Our target was an IrrE N-terminal-like domain-containing protein. The site was a largely helical surface, bordered by strands and loops, where hydrophobic side chains lay among histidines and arginines.

Here is the target's sequence: MNGTRELWDTTGEIGKRSAAVFAAHKFDVPRTVDDLVQVVSQISGKPVIIERLGDERWERLTALWLAYPDQDVVLVRSTDSPLYQTHCVLHELAHIVYEHPGCADFATPGDVSTFVREGCTVRGRRLEPDTARVTTRHDTFEGEAASLARLLGRSLLRPRYLADEQAFG

And here is the 77-residue minibinder we started from: SDEEDIENLEDDEKELEARVEDTLDLIERRIKRIAKRDPKFARRQMKILNRIRKRARRDPRKEARNIDNLAERLAKH

Co-folded model of the target and the binder:
């Protein structure tokens, strides 16, 4: 009965919301990142595409979410470890599920900028704050995304069978 | 640099740390199974895992590649 008390009782509303969203969409059912992507696609009503186009020249930009009217594209850095790429994918998927807004004037790397200018909205995941305190309301969005992504990651790492080798697949 | 920017960095670090801890727990179980047939190899890998776990509490992004390398090494064994 009290299975959610250990993590969320100190933060309250964000944790409760993430647990409710997780249960409502049955995010305990996907067994792989690809399965999860399909579930998120069904929720958003659009294809969700993962592309590994970034590299170390992205510097502190670790992921991008490009929201088109007809698809969502998640970009991660191909030079990151597989573990970290998955971490970033899960975080961006959480933004998609929560329908978080993008930044209209977000600066993208040069090669990606030609890809993104066709009327999409952009949300970037940057390790350093480029924006001052004026963007503090967007910090709630990051907290929500992190909370849900934590649940998603835990679910993918605990398969229903003892398939430890698949956790790195 | 304000408190909310720092809080975002802490949330990312916490999120990644939790994922790393769960991954290392799975790797540890694999090492313990290997120990039944190759205890010397398993002891070496356990020392590596313990060092990774310690460092990852401070910088999980830096350790992520070491975790992937350890997992690959165990998969080949």
């Amino acid at each position: 009965m009290n299975g959610t008390r250990e993590l969320w009782d100190t933060t309250g509303e964000i944790g409760k919301r993430s647990a409710a969203v997780f249960a409502a969409h049955k995010f305990d059912v996907p067994r792989t990142v690809d399965d999860l992507v399909q579930v998120v696609s069904q929720i958003s009503g659009k294809p969700v595409i993962i592309e590994r186009l970034g590299d170390e020249r992205w510097e502190r930009l670790t992921a991008l979410w490009l929201a088109y009217p007809d698809q969502d594209v998640v970009l991660v850095r191909s030079t990151d470890s597989p573990l970290y790429q998955t971490h970033c994918v899960l975080h961006e998927l959480a933004h998609i599920v929560y329908e978080h807004p993008g930044c209209a004037d977000f600066a993208t790397p040069g090669d990606v900028s030609t890809f993104v200018r066709e009327g999409c909205t952009v949300r970037g995941r940057r390790l350093e704050p480029d924006t001052a305190r004026v963007t503090t309301r967007h910090d709630t969005f990051e907290g929500e995304a992190a909370s849900l992504a934590r649940l998603l990651g835990r679910s993918l790492l605990r398969p229903r069978y003892l398939a430890d080798e698949q956790a790195f697949g | 640099s304000d408190e909310e920017d720092i809080e975002n960095l802490e949330d990312d670090e916490k999120e990644l740390e939790a994922r790393v801890e769960d991954t290392l727990d799975l790797i540890e179980r694999r090492i313990k199974r290997i120990a039944k047939r190759d205890p010397k190899f398993a002891r070496r890998q356990m020392k590596i895992l313990n060092r990774i776990r310690k460092r990852a509490r401070r910088d999980p992004r830096k350790e992520a590649r070491n975790i992937d390398n350890l997992a690959e090494r165990l998969a080949k064994h």

Every structure and outcome came from a computational model, and none was measured in a lab. Each mutant was built on the best design so far, the current lead, and compared with it. Swaps always refer to the binder, which met the target mainly through helices 2 and 4.

We began with N8Y and D22I. N8, in helix 1, had no steady target contact, while D22, in helix 2, lay against target R154. Taken together, the swaps appeared to disfavor predicted binding. No reliable pose emerged. Losing an acid beside an arginine may have hurt, but neither swap was tested alone.

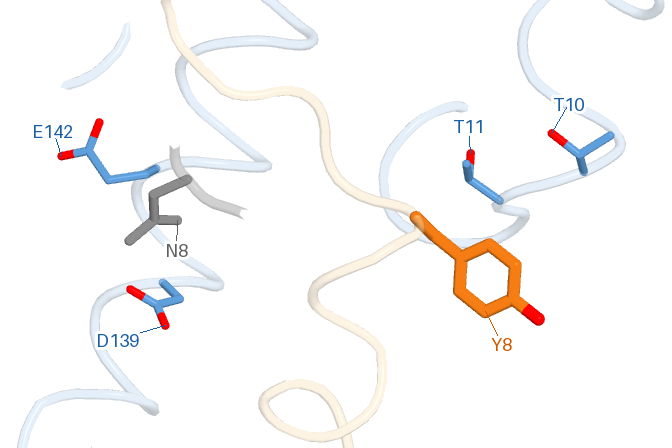
N8Y is overlaid on the earlier pose near target T10, T11, D139 and E142, with the old side chain gray, the new orange and target residues blue. Each close-up shows one of several predicted models, with close polar atoms joined by dashes; the text counts only contacts that most of the models share.

Next came D5T with D68N. D5, in helix 1, touched target P129. D68, in helix 4, rested on target P82 and hydrogen-bonded to the backbone of target L83. After these swaps, the binder showed a predicted loss in affinity. It could not be placed confidently, perhaps because neutral asparagine accepts a backbone hydrogen bond less strongly, though D5T could also have contributed.

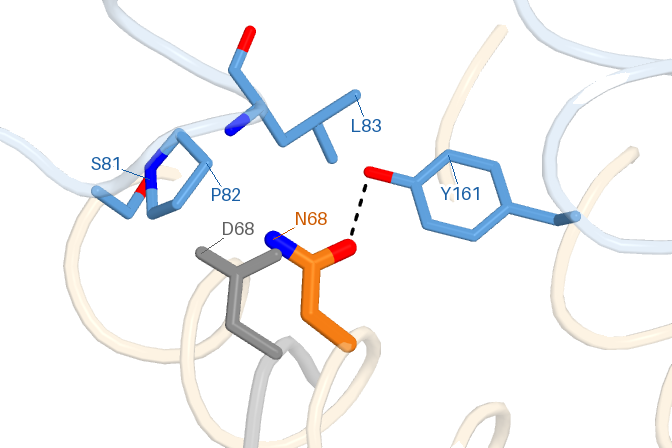
D68N is shown with target S81, P82, L83 and Y161.

D68I then changed that same backbone-binding aspartate alone. The modeling suggested that it loosened binding. The pose was uncertain, but isoleucine's side chain cannot hydrogen-bond, so both replacements were consistent with a preference for a carboxylate here.

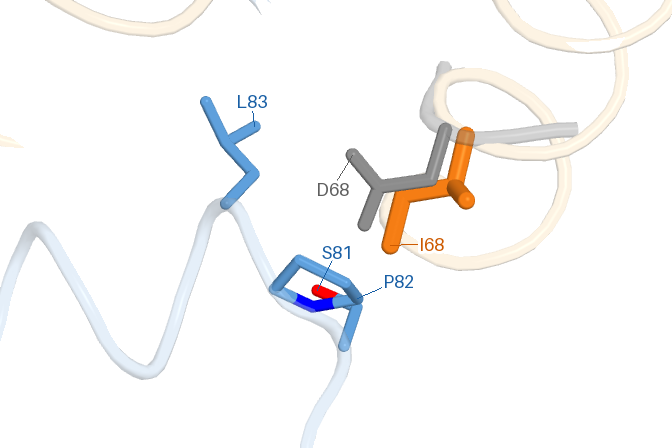
D68I is overlaid on the earlier pose beside target S81, P82 and L83.

R19K altered a helix 2 arginine that leaned on target H87. With this swap, binding was expected to be poorer. No dependable pose formed. Positive charge alone seemed insufficient, and arginine's broad, flat end may have suited the histidine ring better.

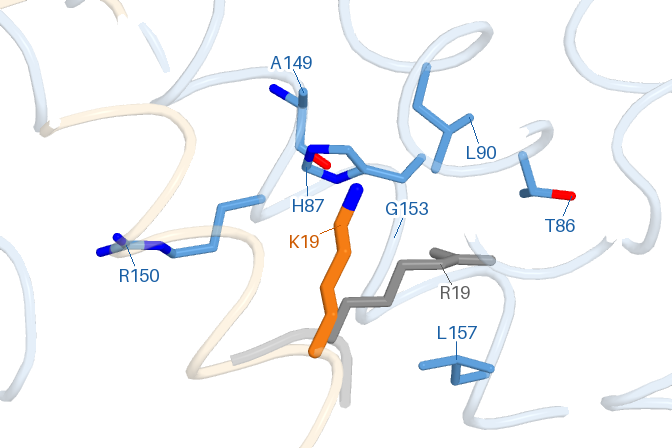
R19K is overlaid on the earlier pose among target H87, A149, G153 and L157.

Then N8Y was paired with D12R. N8 had no steady partner, whereas D12, in helix 2, hydrogen-bonded to target H87 and formed a salt bridge with target R125. This mutant was predicted to bind less strongly than the current lead. Its placement was unresolved. Repulsion from target R125 was plausible, though N8Y could have shared the blame.

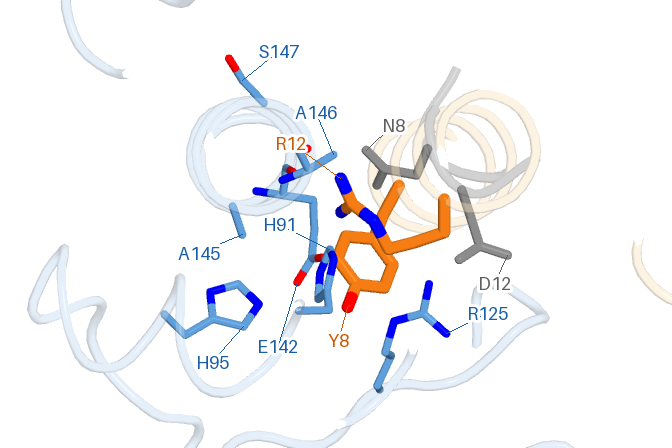
D12R and N8Y are overlaid on the earlier pose near target H91, R125 and E142.

D5F put an aromatic ring in place of the aspartate touching target P129. Taken on its own, it appeared to favor predicted binding, and the mutant became the current lead. The pose shifted, F5 only grazed target R126, and binder K14 met target L7. The ring's own contacts did not explain the gain.

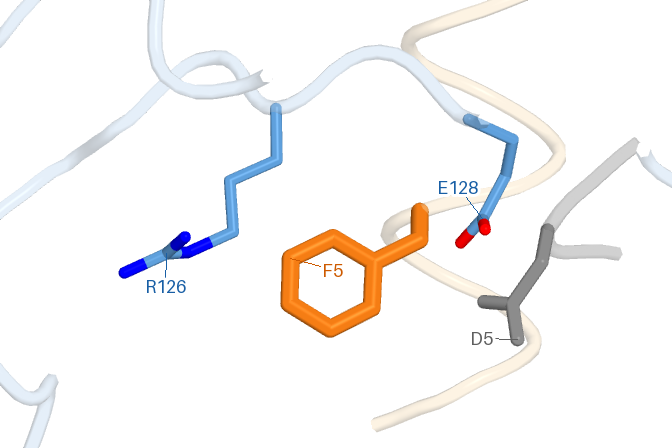
D5F is shown near target R126 and E128, with the old binder overlaid on the new pose.

On that background came L26V and A71R. L26, in helix 2, packed against target L157 and P159, while A71, in helix 4, had no steady contact. After the swaps, the binder showed a large loss in computed affinity. No trustworthy pose remained. Either a shortened hydrophobic contact or a bulky new charge could have been responsible.

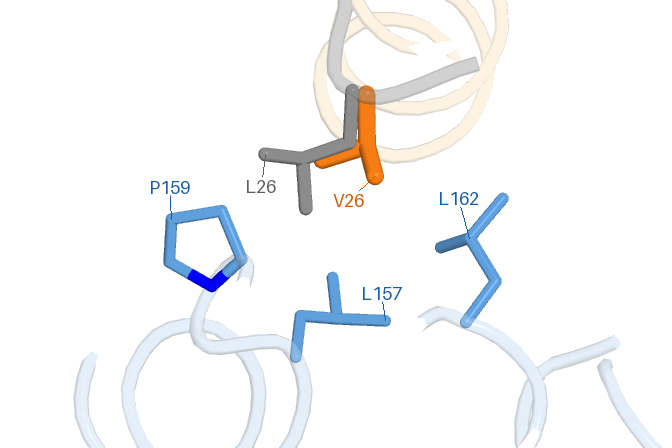
L26V is overlaid on the earlier pose beside target L157, P159 and L162.

Another mutant combined E10T and I27L. E10, in the loop before helix 2, brushed target V134 and T135, and I27, within that helix, brushed target L162. The modeled complex suggested much tighter binding, so both swaps were carried forward. In a shifted pose, T10 lay against target E128 and R133, while L27 had no steady partner. Binder L9 and K14 let go of target L127 and L7, respectively. A smaller, neutral loop residue may have seated better, but the credit belonged to the pair.

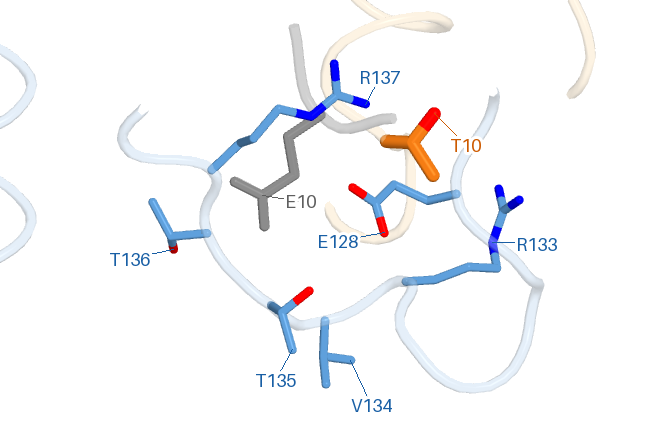
E10T is shown with target E128, R133, V134 and T135.

E17L was then combined with L26V, both in helix 2. E17 made no steady contact, and L26 rested on target L157. With these swaps, binding was expected to be better, and both joined the current lead. L17 found no steady partner, and V26 still touched target L157. Binder D12 lost contact with target L127, and binder R61 approached the like-charged target R77. None of this explained the gain. It did cast suspicion on A71R for the earlier loss, although the background had changed.

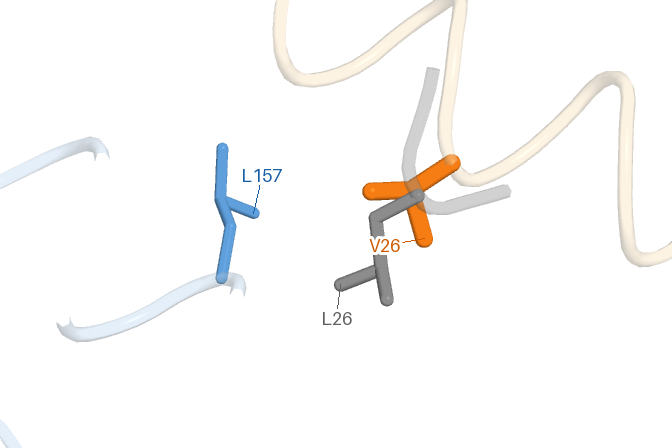
L26V is shown beside target L157.

Next were D11V and E15A, also in helix 2. D11 had no steady contact, while E15 packed against target H87, H91 and A146 and hydrogen-bonded to that H91. The mutant was predicted to bind about as strongly as the current lead, and was not kept. The pose moved, V11 reached target L7, A15 merely skimmed target H87 and A146, and binder D12 stopped packing against target R125. A new hydrophobic contact may have offset the losses.

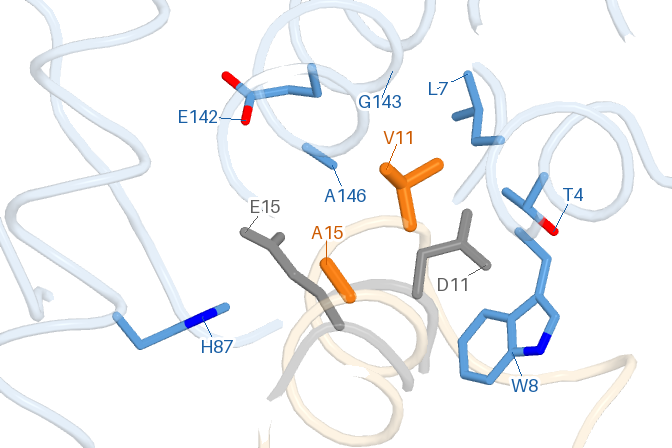
E15A and D11V are shown with target L7, W8, H87 and A146.

D12E lengthened the acid that engaged target H87 and R125 by one carbon. Taken on its own, it appeared to disfavor predicted binding strongly. E12 made only glancing contact with target H87 and R126, and its salt bridge was gone. The binder shifted, and its R61 left target L127. New contacts with target P129, E165 and F168 evidently did not compensate. Reach seemed to matter here as well as charge.

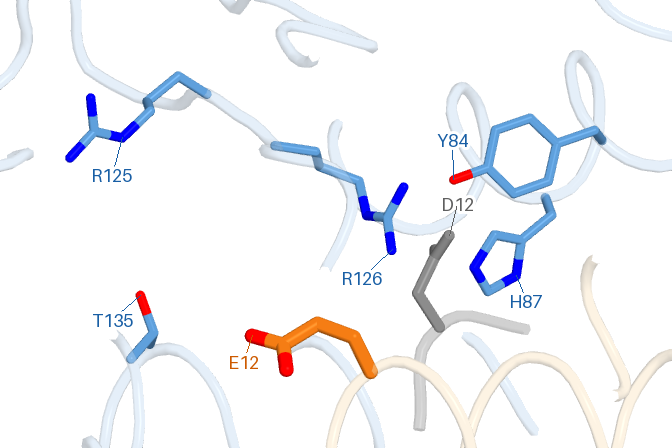
D12E is shown with target Y84, H87, R125 and R126.

R33N and R61N replaced two arginines. R33, in helix 2, lay against target F168 and hydrogen-bonded to its backbone. R61, in helix 4, sat near target R77, formed a salt bridge with target D80 and packed against target Y84 and L127. After these swaps, predicted affinity fell sharply. The model found no convincing pose. Short, neutral asparagines probably could not sustain those interactions, though the two effects were not separated.

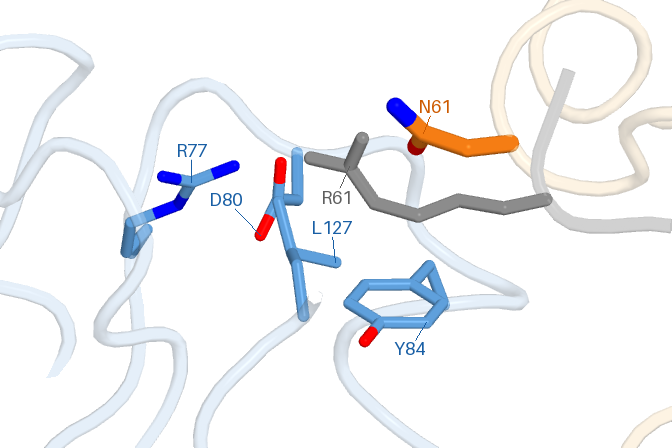
R61N is overlaid on the earlier pose among target R77, D80, Y84 and L127.

T10V changed the loop threonine, which by then rested on target P129. The modeled complex suggested much looser binding. The pose shifted, V10 scarcely reached target L83, and binder D12 and A64 lost their packing against target R125 and L83, respectively. Valine has nearly threonine's shape, so the hydroxyl probably helped position the loop.

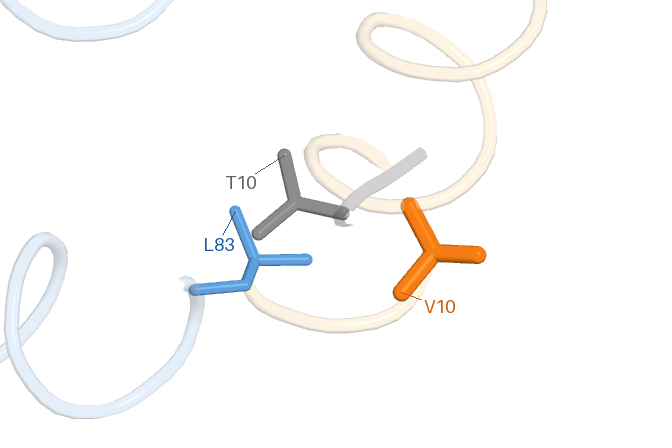
T10V is shown near target L83, with the old binder overlaid on the new pose.

R19Y replaced the arginine that now packed against target H87 and hydrogen-bonded to both it and the backbone of target A149. With this swap, binding was expected to be better, and the mutant became the current lead. Y19 nestled among target L83, H87, G153 and L157. Binder T23, V26 and L27 gained contacts with target L157, L162 and Y161, respectively. Tyrosine outranked arginine, which had outranked lysine, suggesting that this partly hydrophobic spot rewarded a broad, flat side chain more than a charge.

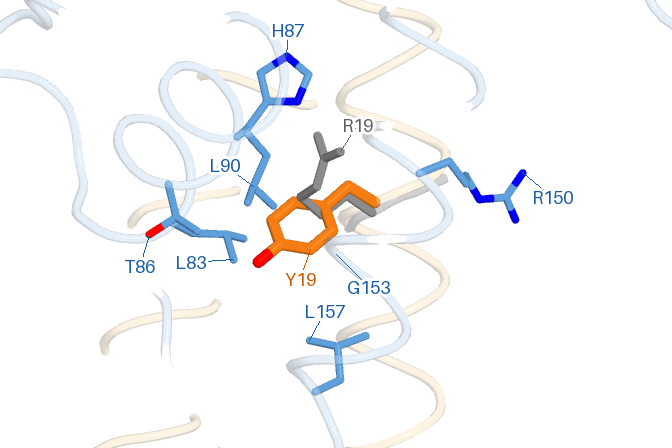
R19Y is shown among target L83, H87, G153 and L157.

Then came T23F and R33M, along helix 2. T23 touched target L157, while R33 only grazed target L162, E165 and F168. This mutant was computed to bind about as strongly as the current lead, which stayed in place. F23 reached target L83 and L157, and M33 met target L162, but binder R30 lost its hydrogen bond to the backbone of target Y161. The gains and the loss may have cancelled.

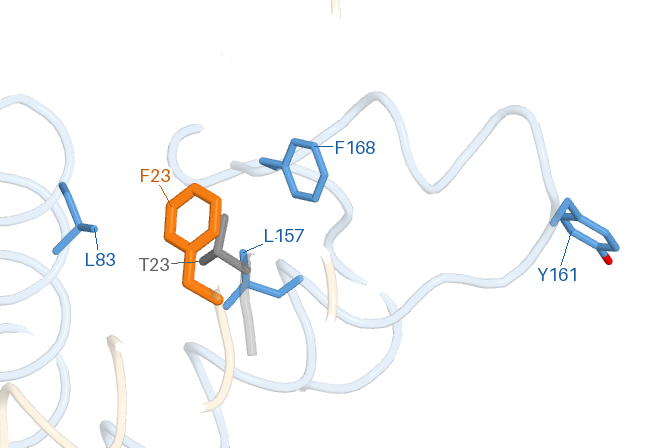
T23F is shown with target L83, L157, Y161 and F168.

The best design overall carried D5F, E10T, E17L, R19Y, L26V and I27L. It had a confidently modeled interface and was predicted to bind far better than the start.

Here is its sequence: SDEEFIENLTDDEKELLAYVEDTLDVLERRIKRIAKRDPKFARRQMKILNRIRKRARRDPRKEARNIDNLAERLAKH

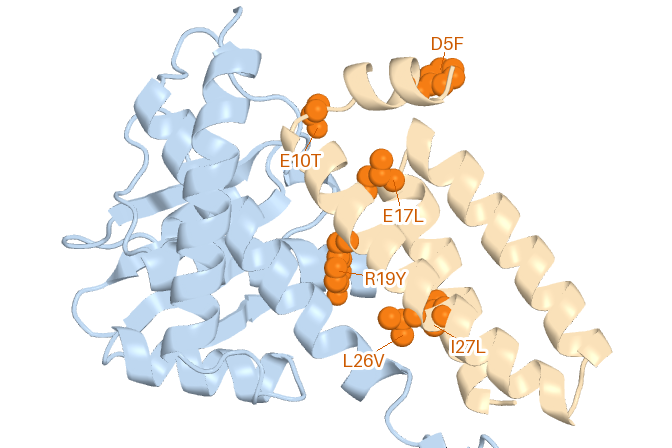
The whole final complex shows the target in pale blue, the binder in pale orange and side chains changed from the start as orange spheres.

So what did this target want? Along binder helix 2, the predictions favored a short acid at 12 facing target R125 and an aromatic ring at 19 between target H87 and L157. Acids at 15 and 22 also met target arginines, while hydrophobic residues at 26 and 27 covered the patch of target L157, Y161 and L162, although none of these four was tested alone.

Before that helix, the predictions favored threonine at 10, which ended up hydrogen-bonded to the backbone of target L127, and, for unclear reasons, phenylalanine at 5. In helix 4, they favored aspartate at 68 against the backbone of target L83, probably with arginine at 61 beside target D80 and a small residue at 71 against target Y161.

The changes to avoid, by these predictions, were lengthening the acid at 12, removing the hydroxyl at 10, putting lysine at 19 and giving up the carboxylate at 68. Even swaps that looked conservative could be costly at those positions.